# Fitting a helical minibinder to DNA polymerase III subunit gamma/tau

This site on DNA polymerase III subunit gamma/tau from Marivirga mixes greasy side chains with acids, lysines and exposed backbone. A binder must cover the hydrophobic patches while leaving the polar groups with partners or access to water. All structures and binding effects described here are computed, and however plausible, they remain predictions.

Target sequence: MQERKLITFNEENIKLQLKEFLEKEKNNIGALSANALTNSFKLDGNSIIIQLTNLLEVDAIEQIKADLINYLRGAFGIAELQLNHEVSAQNAIERPYTPKEKLEAMMKKNPALEKLKEKFGLDTDF

Starting binder, with 84 residues and three helices: MPEYMRRLLQRLLRLAFGSTKRELERNREAILSDFRVRARRAAREEAEANGLFGEEARREQRRILRELMGQARELLRVMISAAD

Here is the predicted structure of the unmutated complex.
């Protein structure tokens, strides 16, 4: 008796497996990460390319990426399965400031930022 | 200041710095939700590193989590206020 099921690697089953992953890991995945996984995706061979909308979602996906890839590889039986992302170009053109200029402007706008940096020894070398 | 707190707040600072005011405002609770996952993990690891078990460990974990979330909310509030 074969206890394992072969799951076909297609868009419908990928959506189902992402939903199953979110439910299984609900205590280890925050809302930003969960929302990022609801975005559309493209297939390129054995690669899933998630269409993200901002850098917040990129950070969220990177946090869970290793666990998610391992889950999907096990579910589909594809050891070389990859998870990648693309980000909308819309967000890339709104910020002409250098990081240093932006930080200076932010500290002028709310001086509490410098106090927090000092309090926690935070590094502002972006 | 504990290294686990500095590390988590540093990550939040970098994330907030790379985002617009609008993005931060729209996603404030979601950002804190993801931070809480990291904070819970850090709290568990810290209690374990101190050799705590049972109810004592759970009390310390709750204390650490409350402190982390308080600082994260304050840092995010300041970053949003300072952003354009």

Each design adds substitutions to the parent, the best binder so far.

## Helix 2 and the target's Asn54–Gln63 stretch

The first design, E23H, is predicted to bind far worse than the starting binder. Histidine lies against target Asn54 just as glutamate does, so that contact does not explain the drop. Farther away, binder Phe17 loses its backbone hydrogen bond to target Lys102, and binder Met79 leaves Met106, suggesting a wider shift in fit.

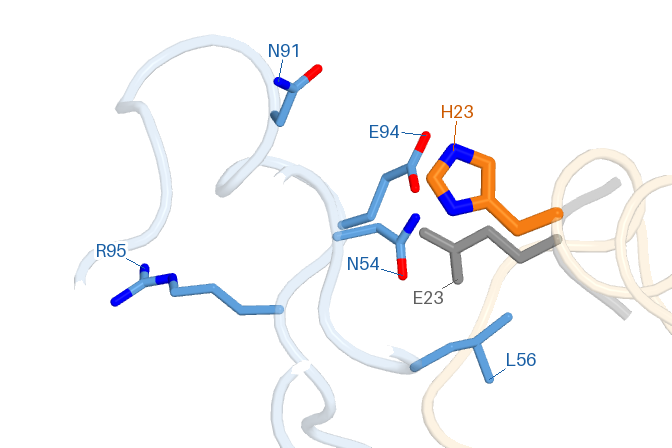
E23H beside target Asn54 and Leu56, with the old side chain in gray, the new one in orange and target residues in blue. The close-ups each come from a single predicted structure, whose polar contacts are dashed; only those that persist from model to model count as bonds in the text.

A30V+R38T also gives far worse predicted binding. In helix 2, Val30 keeps alanine's contacts with target Ala31 and Leu32, while Thr38 hydrogen-bonds to target Gln63 without arginine's packing. Binder Ser33 loses target Ala31, and binder Asp34 its bond to target Ser33. Either branched side chain could be disturbing this close fit.

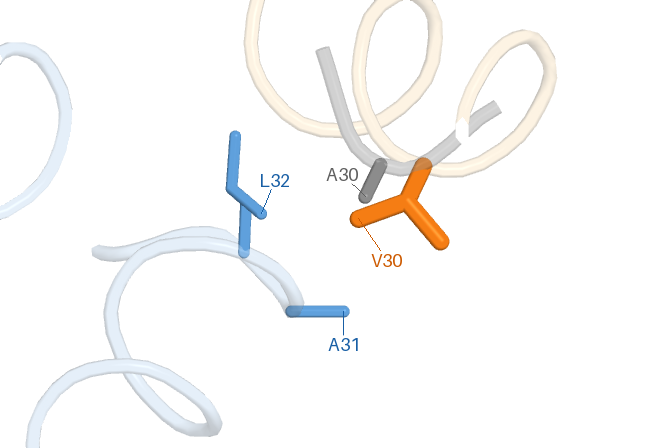
A30V with target Ala31 and Leu32.

R11P leaves predicted binding about the same. Arg11 in helix 1 forms a salt bridge with target Asp59, whereas proline makes no lasting contact. The bridge seems dispensable, but with no gain, the parent stays.

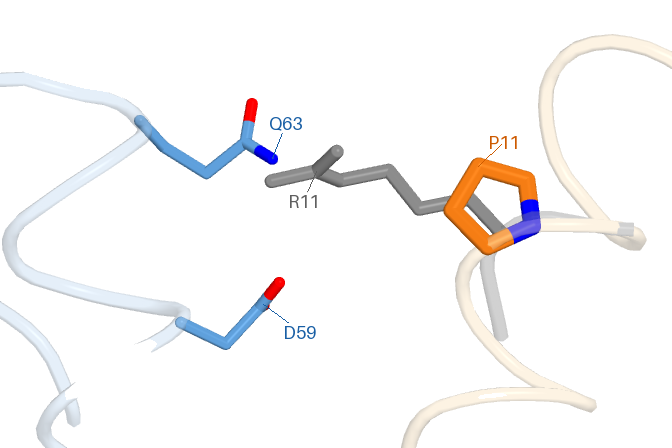
R11P with target Asp59 and Gln63.

The model has V37W+R38N binding worse. Tryptophan touches the same target loop residues as valine, Asn28 and Ile29, so its bulk finds no new partner. Asn38, like threonine before it, bonds to target Gln63 but gives up the packing. The cost cannot be assigned to either alone.

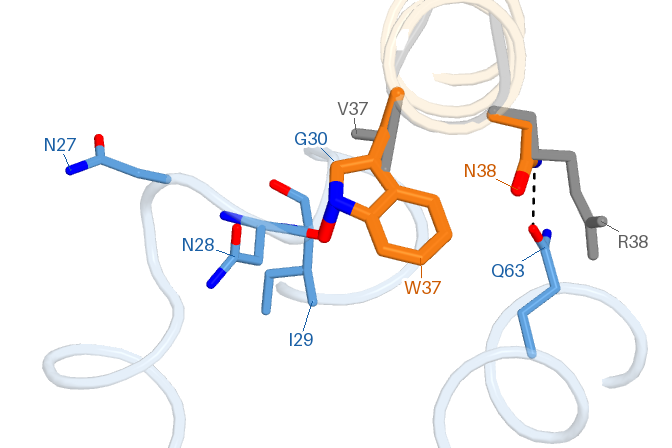
V37W+R38N with target Asn28, Ile29 and Gln63.

## Helix 1 and the target's C-terminal region

With Q10D, predicted binding hardly moves, and the parent is unchanged. The shorter aspartate stops packing against target Asp123 but retains a hydrogen bond to its backbone, which may be the more useful contact.

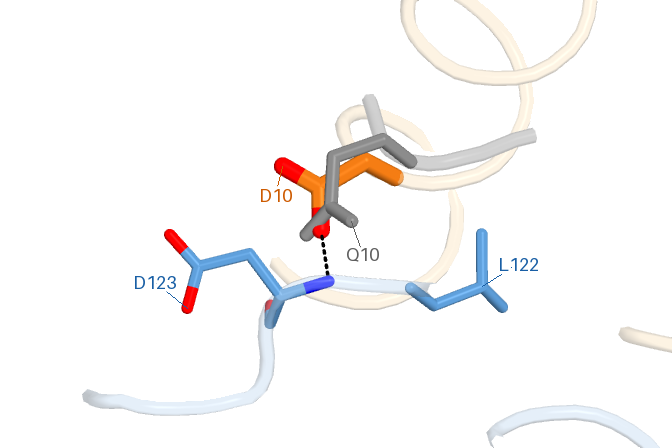
Q10D with target Leu122 and Asp123.

F17V+E23D is predicted to bind better and becomes the parent. At the end of helix 1, Val17 keeps phenylalanine's contacts with target Pro99, Lys102, Leu103 and Phe126, though not Met106. Asp23 stays against target Asn54 and, unlike histidine, preserves the negative charge. Binder Leu13 now reaches target Leu103, and the backbone of binder Ser19 bonds to Lys102. A smaller residue 17 may let the helix settle closer, but neither substitution is tested alone.

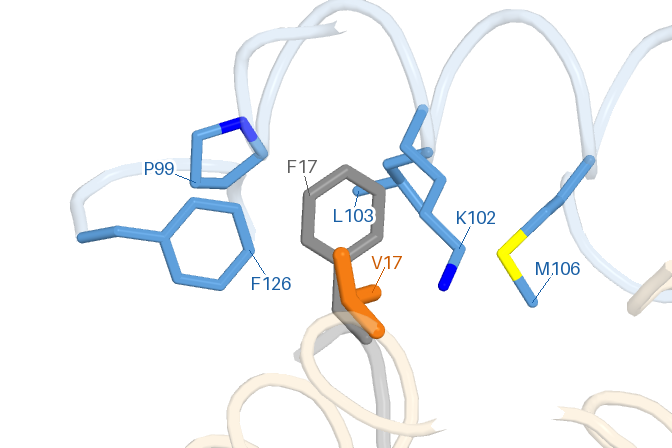
F17V with target Pro99, Lys102, Leu103, Met106 and Phe126.

R6Q makes no appreciable difference to predicted binding and is not kept. Arginine's packing against target Gly121 gives way to a hydrogen bond with the backbone of target Phe120, apparently an even trade.

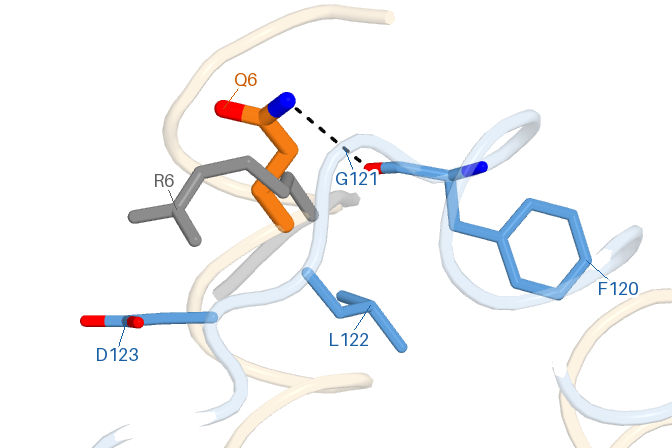
R6Q with target Phe120, Gly121 and Asp123.

## The target's Asn28–Ser33 segment and Asp59

Computed binding is far worse for R11L+D34L. Leu11 loses target Asp59 and Gln63. Binder Asp34 hydrogen-bonds to the backbone of target Ala31, Leu32 and Ser33, at the start of a helix where backbone NH groups need acceptors. Leucine's side chain offers none and only grazes Gln63. Since proline was tolerated at position 11, the loss of this helix cap is the likelier cause.

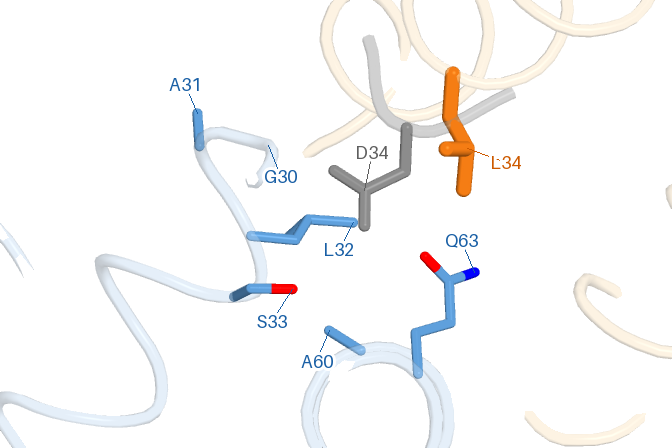
D34L with target Gly30, Ala31, Leu32, Ser33 and Gln63.

M1W+V37A is likewise expected to bind far worse. At the binder's N-terminus, tryptophan keeps methionine's contact with target Phe120 and adds Lys119. Ala37 touches target Ile29 in place of Asn28, and binder Gln10 leaves target Leu122. These modest changes do not clearly account for so large a drop.

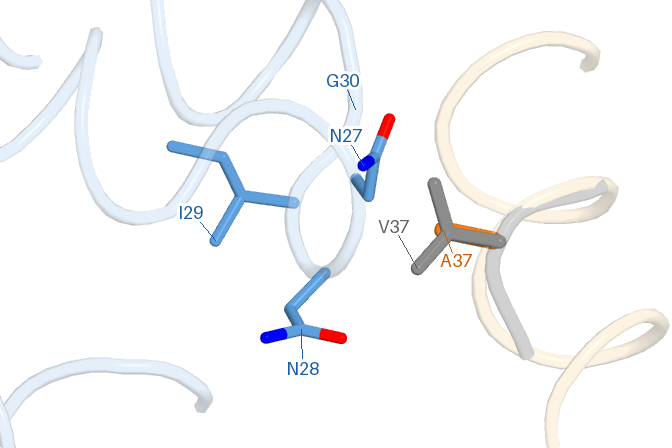
V37A with target Asn28 and Ile29.

For L15K, the prediction is worse binding. Leu15 in helix 1 packs against target Leu56 and Asp59; lysine still touches Leu56 and forms a salt bridge with Asp59. Stripping water from a charged group beside a hydrophobic patch may cost more than the bridge returns.

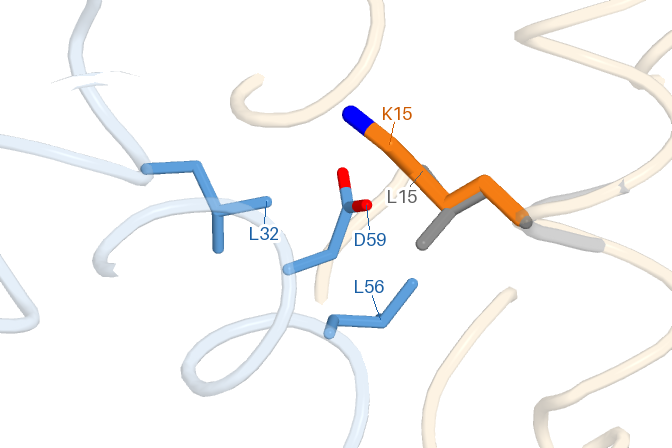
L15K with target Leu32, Leu56 and Asp59.

## Around target Leu103 and Pro99

L13F+M79A binds better in the model and is carried forward. Phe13 keeps leucine's contacts with target Leu103 and Leu122 and extends to Lys117 and Phe126. In helix 3, Ala79 only brushes target Met106 and Leu113, which methionine packed against, while binder Val17 picks up Met106. The ring may fill the hydrophobic surface better as alanine makes room, although their contributions are not separated.

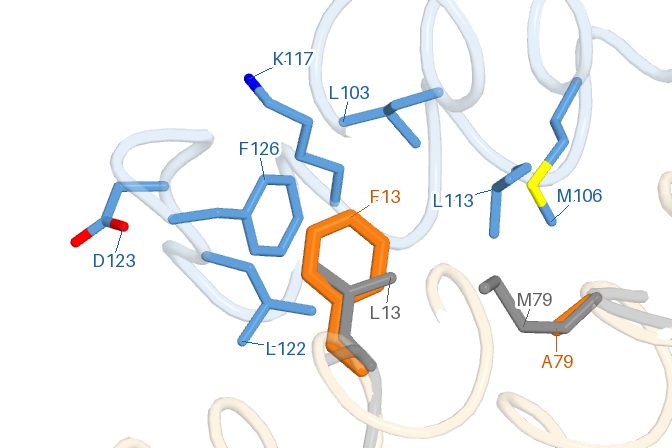
L13F+M79A with target Leu103, Met106, Leu113, Lys117, Leu122 and Phe126.

Predicted binding holds steady with G18E, so glycine stays. Binder Gly18 scarcely meets target Leu55, Ile93 and Lys102, while glutamate rests against Pro99. There seems to be room here, but the charge finds no partner.

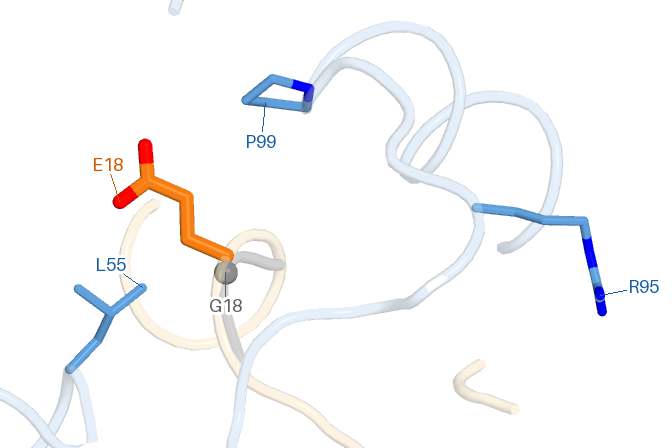
G18E with target Leu55, Arg95 and Pro99.

## Target Gln63 and the binder's outer contacts

D34N is predicted to bind better, making it the new parent. Asn34 preserves aspartate's hydrogen bonds to the target's Ala31–Ser33 backbone and the Ser33 side chain. It also packs against and hydrogen-bonds to target Gln63, which binder Arg11 no longer touches. An amide can both accept and donate hydrogen bonds, so it plausibly keeps the cap that leucine loses while linking it to Gln63, with no charge to bury.

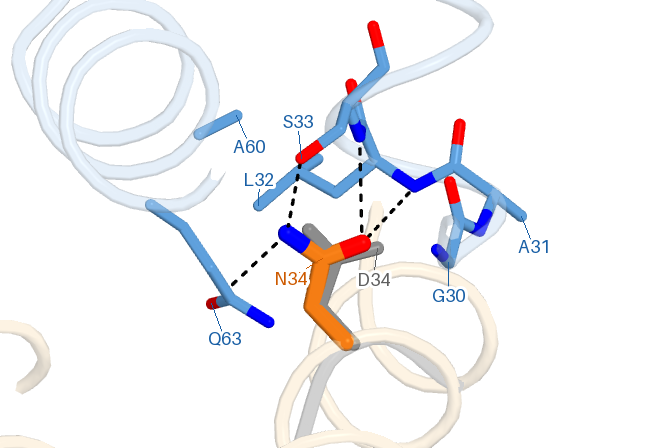
D34N with target Ala31, Leu32, Ser33 and Gln63.

Q71E+A83P comes out worse in predicted binding. Glu71 in helix 3 still lies against target Phe120, placing a charge by an aromatic ring. Near the binder's C-terminus, Pro83 loses alanine's backbone hydrogen bond to target Lys109, and binder Arg6 also loses its salt bridge with target Asp123. Either substitution could be responsible.

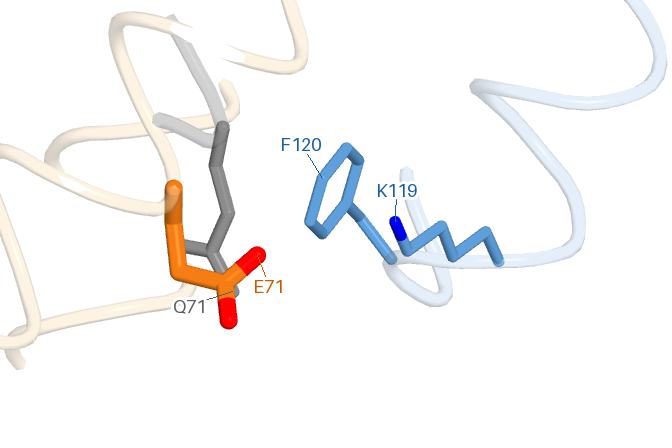
Q71E with target Lys119 and Phe120.

S19T is expected to bind about as well as the parent, which is retained. In the loop after helix 1, threonine repeats serine's packing on target Leu56 and its backbone bond to Lys102. The extra methyl seems to add little.

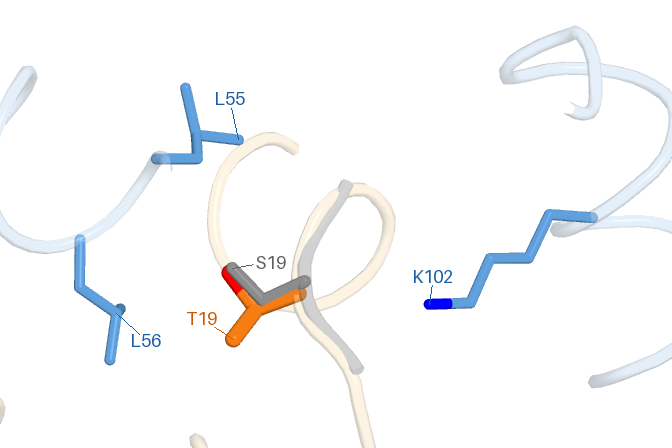
S19T with target Leu55, Leu56 and Lys102.

L15K+V78A is modelled as binding worse. Lys15 again pairs with target Asp59, this time losing leucine's contacts with Leu55 and Leu56. In helix 3, Ala78 keeps target Leu113 and gains a backbone bond to Asn110, but gives up valine's packing on Ala112 and Leu116. L15K was already unfavorable alone in an earlier parent, so the cost of V78A is uncertain.

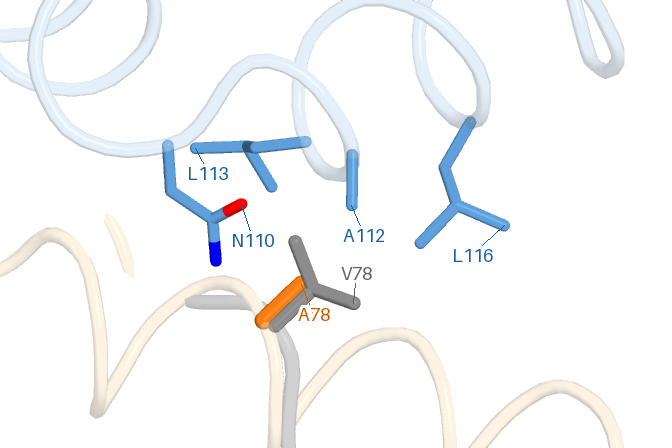
V78A with target Asn110, Ala112, Leu113 and Leu116.

## What this target wants from a binder

The best design carries L13F+F17V+E23D+D34N+M79A. It has a confidently modelled interface and is predicted to bind far better than the starting binder.

Final sequence: MPEYMRRLLQRLFRLAVGSTKRDLERNREAILSNFRVRARRAAREEAEANGLFGEEARREQRRILRELMGQARELLRVAISAAD

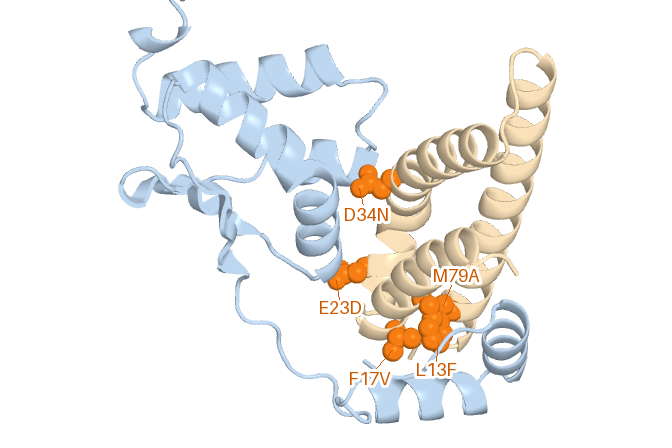
The final complex, with the target in pale blue, the binder in pale orange and side chains that differ from the start as orange spheres.

The predictions favor hydrophobic side chains that fit together over target Leu103, Met106, Leu122 and Phe126: an aromatic ring at binder position 13 and a compact valine at 17, accompanied by alanine at 79. These arrive in paired substitutions, so the evidence supports the combination. Binder Leu15 covers target Leu55 and Leu56, and Val78 lies on Leu113 and Leu116.

On the polar side, the predictions favor asparagine at binder position 34, linking the target's Ala31–Ser33 backbone to Gln63, and an acid at 23 beside target Asn54. Binder Ala30, Val37 and Arg38 are worth keeping, since every design that alters them has worse predicted binding, though always with another substitution present. Positions 6, 10, 11, 18 and 19 tolerate the replacements tried.

The clearest things to avoid are histidine at 23 and lysine at 15, even though the latter makes a salt bridge. Evidence from paired substitutions also argues against a hydrophobic residue at 34 and, less firmly, against glutamate at 71 or proline at 83.